# Substitutions at the interface of a minibinder and an Hpt domain protein

The starting design was a helical minibinder of 66 residues, modelled with its first two helices against an Hpt domain-containing protein from Paraburkholderia. Every structure and binding outcome described here was computed rather than measured.

Target sequence, possibly one domain of the protein: MLESICNPDCTPLFETALELANDDEALARRLLHMIVETNRSTLDSLRACVAADDWAGVGSAAHHIAGSARMLGRYGLLAALIHLEGTARQRDIPLLTIVLPRVVDAIEHLDRSIEETLGFDGGL

Starting binder: SFEEKVAAVQNVIDFKILVIAKHKGNPEKVKESLIKLFNFLVKKEGFTKDEAKEVVKDAYEKGMAQ

Computed backbone of the complex, before any changes:
């Protein structure tokens, strides 16, 4: 039962947040809330930048989310965000059309995992 | 550079300042948070010990001032 409710991704996220929060559960939850809110706001900005052909803005948004990925120890996502930032700043549009959707999907997956971690309630 | 390294982990530093501020009445928890921050900077982020001490000192001062 516990294993099927709390998948491995959920467990590492909350444990990571607890470690950063020095075992303060309320601060760990506050951190995860702040990251999800920041990622959503930054993704909205990123999409607006893509629509406006503002590739420096795409790079800045990727840089901003990279901080969240580093904080949560998501080093695969961090590497992808660094790659996206560089691709956008170089204006390599063909590569951007490949890289950008994959990075957006990964960020949305991370945000869903965080929300599941925050919304898990033993009474469900 | 030092400045670039600090910028890359500023989110961690800022959160540690909040942790210190919340626990400033508990010297042991503050000390644990400072040690964890120091070890993270040196072991995970490539700071020299002197660089990490400077960052940790600044985080301590900011957290205690809140």
């Amino acid at each position: 039962m516990l294993e099927s409710i709390c998948n491995p991704d959920c467990t590492p996220l909350f444990e990571t947040a607890l470690e950063l929060a020095n075992d303060d559960e309320a601060l760990a939850r506050r951190l995860l809330h702040m990251i999800v809110e920041t990622n959503r706001s930054t993704l909205d900005s990123l999409r607006a930048c893509v629509a406006a052909d503002d590739w420096a803005g795409v790079g800045s948004a990727a840089h901003h989310i990279a901080g969240s990925a580093r904080m949560l120890g998501r080093y695969g996502l961090l590497a992808a965000l660094i790659h996206l930032e560089g691709t956008a700043r170089q204006r390599d549009i063909p590569l951007l059309t490949i890289v950008l959707p994959r990075v957006v999907d990964a960020i949305e997956h991370l945000d869903r995992s965080i929300e599941e971690t925050l919304g898990f309630d033993g009474g469900l | 550079s030092f400045e670039e390294k600090v910028a890359a982990v500023q989110n961690v530093i800022d959160f540690k300042i909040l942790v210190i501020a919340k626990h400033k009445g508990n010297p042991e928890k503050v000390k644990e948070s400072l040690i964890k921050l120091f070890n993270f900077l040196v072991k995970k982020e490539g700071f020299t010990k002197d660089e990490a001490k400077e960052v940790v000192k600044d985080a301590y001062e900011k957290g205690m001032a809140q």

On the binder's first helix, F15 sat in a hydrophobic patch formed by target L20, A21, L27, L31 and M71, with binder N11, V12, K16 and V19 around it. Binder K22 and H23 met target D24, while K29, S33 and K36 on the second helix hydrogen-bonded to N22 in the same target loop. Binder A8, through its backbone, and E45 held target R70.

Each step applied substitutions to the best binder so far, called the reference, and was judged against it.

## The target loop and the hydrophobic patch

Step 1 gave the binder H23F+K36D, and it was predicted to bind far worse. No reliable placement on the target emerged. Phenylalanine could not replace the histidine's hydrogen bond to target D24, and aspartate put a negative charge near target E19, so either could have been responsible.

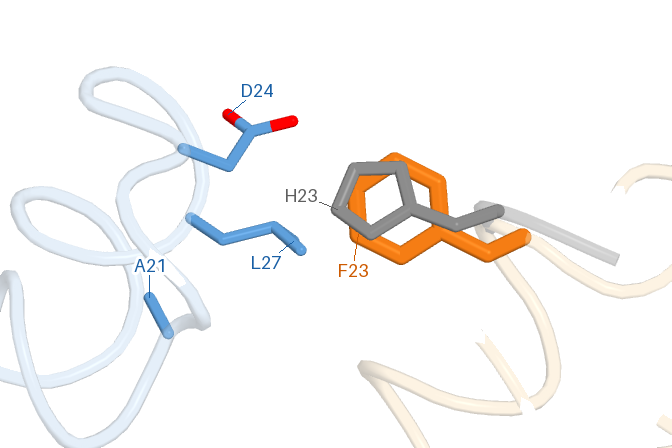
H23F near target A21, D24 and L27, with the old side chain in gray, the new one in orange and target residues in blue. Each close-up shows one of several predicted models, with close polar atoms joined by dashes; the text counts only contacts that most of the models share.

After V9A+K16P+E32K in step 2, the binder likely bound far more loosely, and its position became uncertain. Binder V9 and E32 had only grazed the target, whereas K16 had hydrogen-bonded to the backbone of target L20. A proline disrupting the first helix was the most plausible cause, though it was not tested alone.

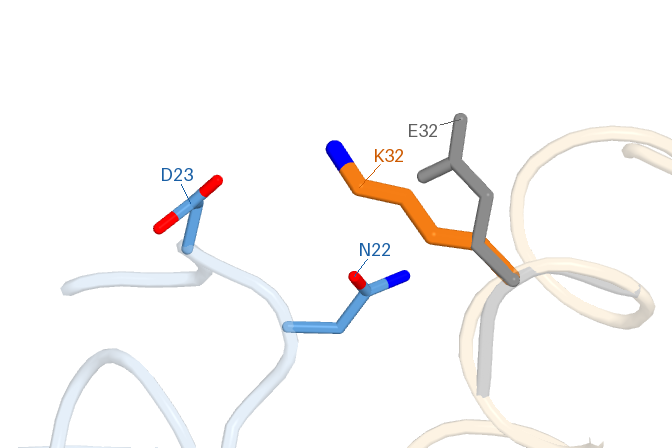
E32K near target N22 and D23, with the variant overlaid on the earlier design's pose.

In step 3, the predicted affinity conferred by F15L+E32Q+K36R trailed far behind that of the reference. The substitutions altered both the ring in the hydrophobic patch and the binder's face toward target E19 and N22. Without a dependable complex, this step could not separate their effects.

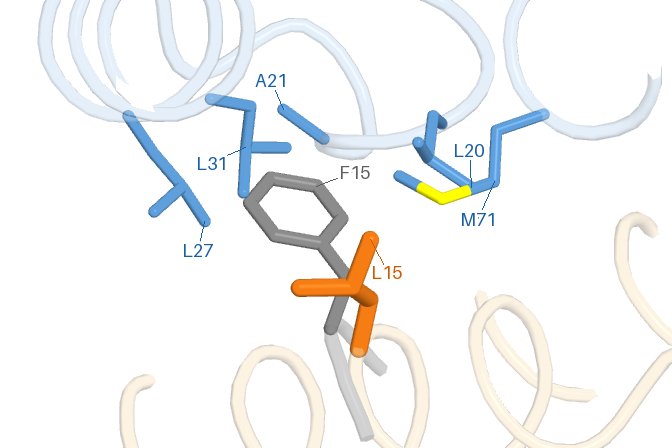
F15L among target L20, A21, L27, L31 and M71.

If I had to sum up the prediction for step 4, H23Q, in a word, it would be better. Histidine had hydrogen-bonded to target D24, whereas glutamine bonded to both the backbone and the side chain of target N22. Its flexible amide, able to donate and accept hydrogen bonds, apparently suited this loop. H23Q was carried forward.

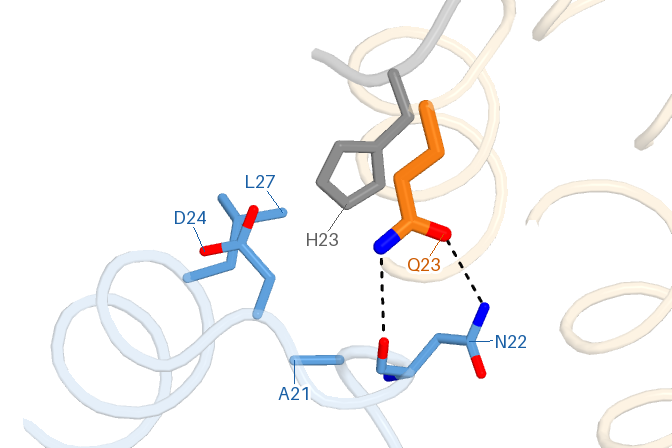
H23Q beside target A21, N22, D24 and L27.

Given F15L alone in step 5, the binder was expected to bind far worse, and it found no convincing place on the target. Leucine kept the hydrophobic character but probably lacked the reach and broad surface needed to cover the patch. This substitution could by itself have accounted for step 3.

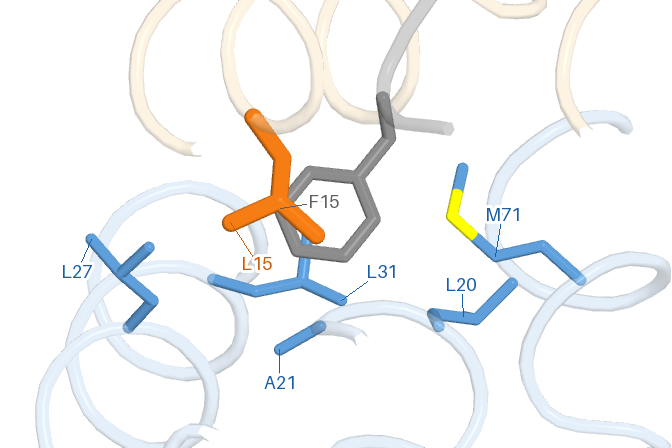
F15L facing target L20, A21, L27, L31 and M71.

After S33Q in step 6, modelled binding was much looser, with no well-defined complex. Serine had hydrogen-bonded to target N22. Glutamine can form such bonds too, so I inferred that its length was a poor fit so close to the loop.

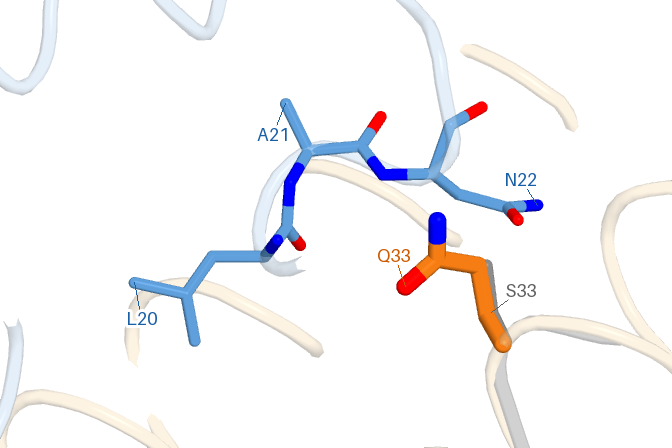
S33Q near target L20, A21 and N22, with the variant superimposed on the earlier design's pose.

## The flanks of the patch and the second helix

In step 7, the computed affinity with V19I+K22I+E32R fell far below that of the reference, and no trustworthy arrangement was found. Binder V19 had rested against target A21 and L27, where isoleucine may have been too bulky, and K22 had formed a salt bridge with target D24. Any benefit of removing binder E32's negative charge near target D23 was hidden.

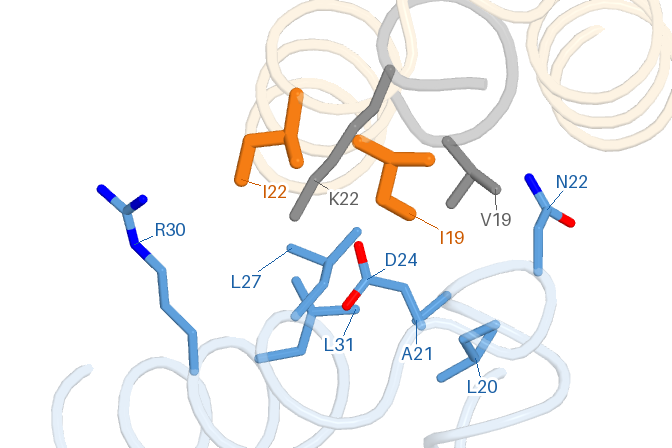
V19I and K22I with target A21, D24, L27 and their neighbours.

Summed up briefly, the prediction for K44R+E45R in step 8 was far worse. Binder E45 had made a salt bridge with target R70 and a hydrogen bond to target Y75, which binder K44 only brushed. The variant could not be placed reliably, and the charge reversal facing target R70 seemed the likelier cause.

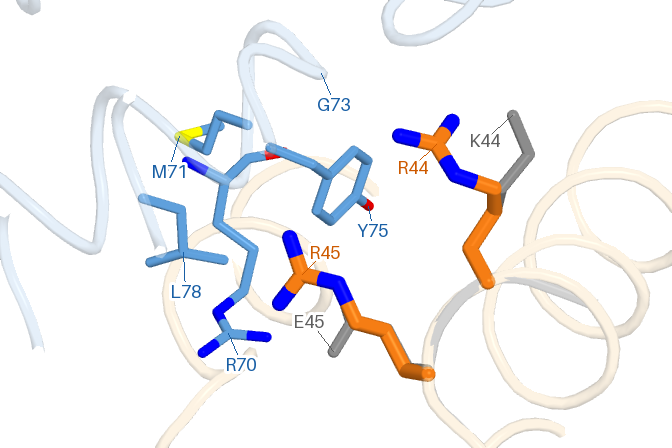
K44R and E45R near target R70, M71 and Y75, with the variant overlaid on the earlier design's pose.

Given K36R+F40Y+K57Q in step 9, the binder was predicted to bind better. Like the lysine, binder R36 formed a salt bridge with target E19 and a hydrogen bond to target N22. It also bonded to the backbone of target E19 and paired with target D23, plausibly because its broad guanidinium group could serve several partners.

Binder Y40 only skimmed target R70 and Y75, Q57 made no lasting contact, and N11 lost its hold on target G67. The contacts pointed toward the arginine, but this step did not isolate it. All three substitutions entered the reference.

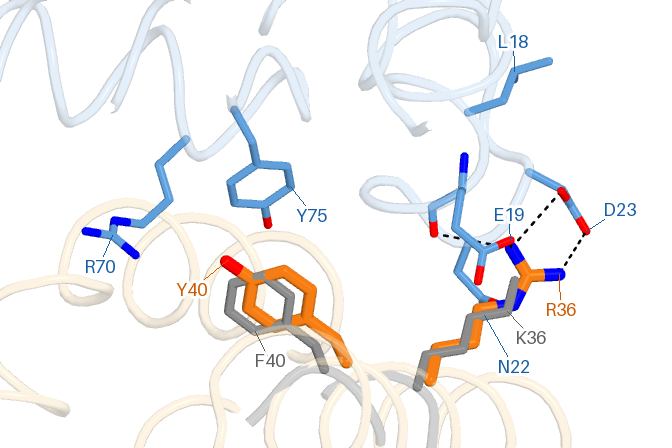
K36R and F40Y with target E19, N22, D23, R70 and Y75.

After F15L+S33K+Y40F in step 10, the binder likely bound much more weakly and had no settled position. F15L had already been costly alone, and lysine put another long side chain where serine had met target N22. The effect of reverting binder Y40 could not be read against that background.

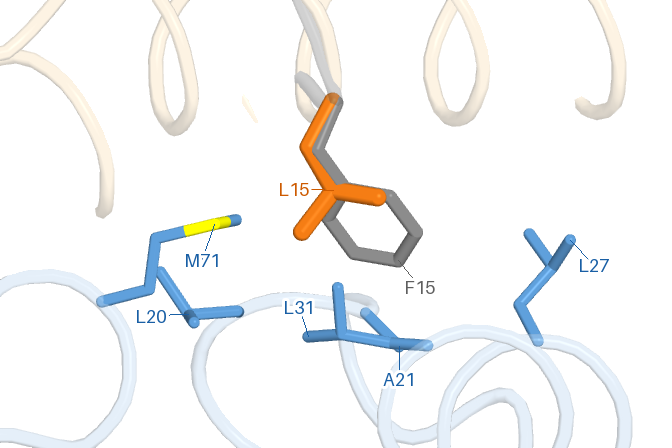
F15L by target L20, A21, L27, L31 and M71, with the variant set onto the earlier design's pose.

## Around target E19, N22 and D24

In step 11, the expected affinity conferred by K16Y+K22D+Q23R trailed the reference by a wide margin. The substitutions replaced a lysine bonded to the backbone of target L20, reversed the charge facing target D24, and removed the glutamine bonded to target N22. No credible complex remained to show which mattered most.

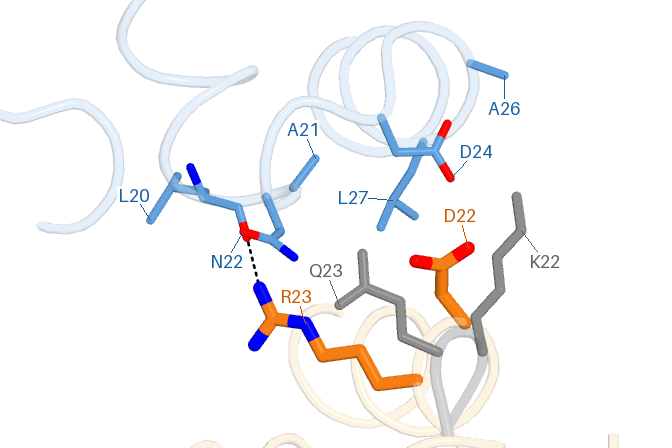
K22D and Q23R near target N22, D24 and L27.

In a word, the prediction for step 12, the reversion R36K, was worse. Lysine kept the salt bridge to target E19 and the hydrogen bond to target N22, but no longer reached target D23 or the backbone of target E19. A new bond from binder Q23 to the backbone of target N22 did not make up for this. The comparison isolated a benefit from arginine, which stayed.

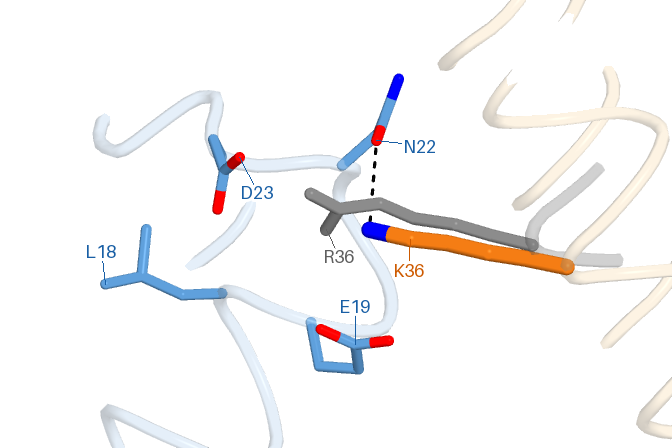
R36K beside target L18, E19, N22 and D23.

When step 13 gave the binder F15V+Q23S, it was predicted to bind far worse. Valine reached only L20 and L31 of the target patch, and serine lost touch with target N22. Binder V19 and K22 also came away from target L27, although K16 gained a bond to the backbone of target E19. Both new side chains appeared too short for their sites.

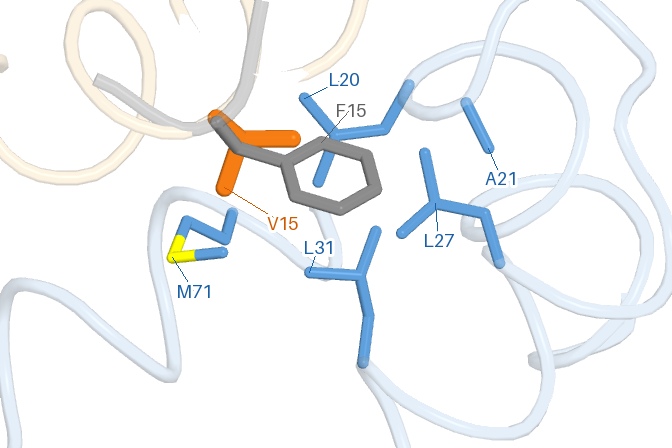
F15V among target L20, A21, L27, L31 and M71.

After R36K+K44D in step 14, computed binding was far looser. Binder K36 retained only the hydrogen bond to target N22, and Q23 no longer lay closely against that residue. The loss exceeded that from R36K alone, suggesting an added cost from K44D, which the original lysine's faint contact with target Y75 did not explain.

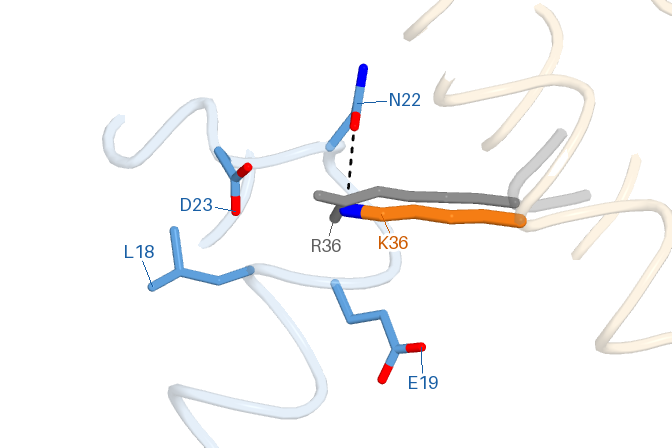
R36K with target L18, E19, N22 and D23.

In step 15, the modelled affinity with K22Q+K29M+S33A fell well short of the reference, and the binder's placement was unresolved. Glutamine removed the charge facing target D24, and alanine removed the hydroxyl that had bonded to target N22. Binder K29 had also bonded to that asparagine, so the large loss could not be assigned to one substitution.

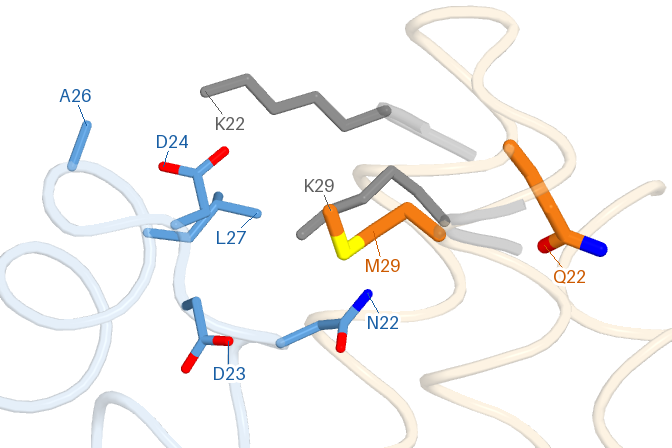
K22Q and K29M near target N22, D23, D24 and L27, with the variant overlaid on the earlier design's pose.

## Along the first helix and across to the loop

My one-word summary of the prediction for A7E+K22E, step 16, would be better. Binder E7 formed a hydrogen bond to target H63, where alanine had made no lasting contact. Binder E22 gave up the salt bridge to target D24 but still leaned on target L27.

That salt bridge was therefore dispensable here, making its loss a less persuasive explanation for earlier steps. The new bond to target H63 may have supplied the gain, but neither substitution was tested alone. Both were carried forward.

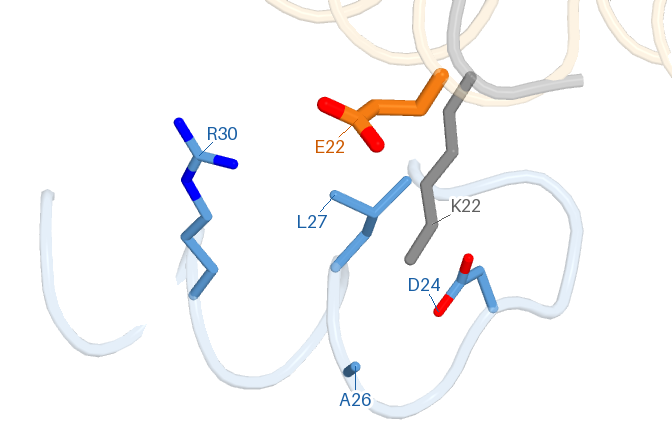
K22E beside target D24, A26, L27 and R30.

Given F15L on this reference in step 17, the binder was again expected to bind far worse. Leucine lay against target I35 and M71, leaving target L20, A21, L27 and L31. Binder N11, L18 and E22 picked up target H64, M34 and R30 respectively, while binder E7 and E45 lost their bonds to target H63 and Y75. The binder seemed to have shifted without the ring to seat it.

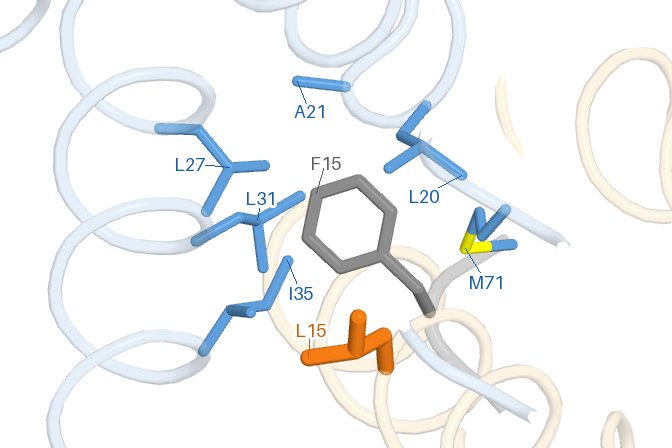
F15L with target L20, A21, L27, L31, I35 and M71.

After S33Y in step 18, the binder likely held on far more loosely. Tyrosine still touched target N22, but binder N11, E22 and E32 lost contact with target M71, L27 and N22 respectively. Such scattered losses suggested that the bulky ring wedged the surfaces apart, consistent with the results for glutamine and lysine here.

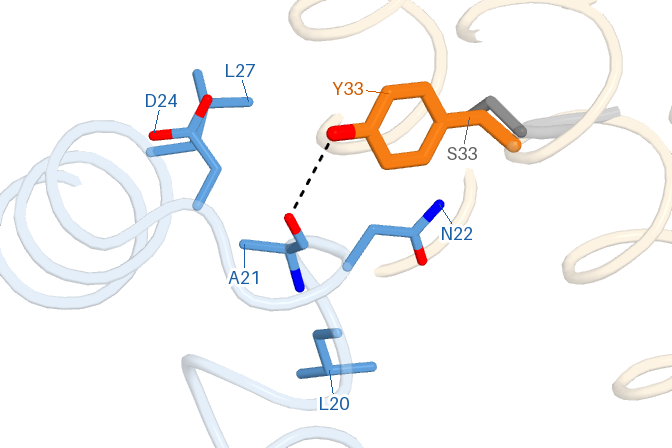
S33Y near target A21, N22 and D24, with the old binder overlaid on the new pose.

In step 19, the predicted affinity conferred by F15L+E32K lay far below that of the reference. Binder K32 and E22 gained salt bridges to target D23 and R30 respectively. However, leucine touched only target M71, and binder K29 and R36 lost hydrogen bonds to the target backbone. The added charge pairs apparently could not compensate for the missing ring.

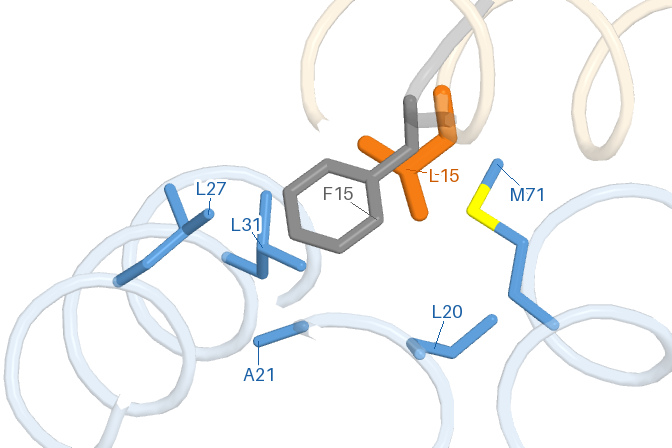
F15L against target L20, A21, L27, L31 and M71.

## The whole interface

The best design was the reference from step 16, carrying A7E+K22E+H23Q+K36R+F40Y+K57Q. It was predicted to bind far better than the starting design, and its interface was modelled with confidence.

Final binder: SFEEKVEAVQNVIDFKILVIAEQKGNPEKVKESLIRLFNYLVKKEGFTKDEAKEVVQDAYEKGMAQ

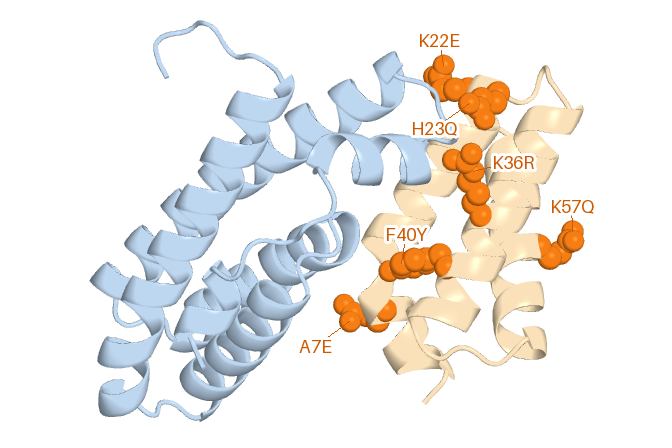
The final complex, with the target in pale blue, the binder in pale orange and side chains that differ from the start as orange spheres.

The predictions favored a binder built around phenylalanine at position 15, spanning target L20, A21, L27, L31 and M71, with binder V12 and V19 alongside. Toward target E19, N22 and D23, they favored versatile polar side chains: glutamine over histidine at binder position 23, and arginine over lysine at 36. Small, polar serine remained the best choice at 33, although alanine was tried only in combination.

At the edges, the favored binder had E45 paired with target R70, E7 bonded to target H63, and E22 against target L27. The support for these, as for binder Y40 and Q57, came only from combined substitutions.

The clearest things to avoid were smaller aliphatic side chains at binder position 15 and long or bulky ones at 33. With less certainty, the predictions also argued against proline within the first helix, aspartate at 36 or 44, and a positive charge at 45.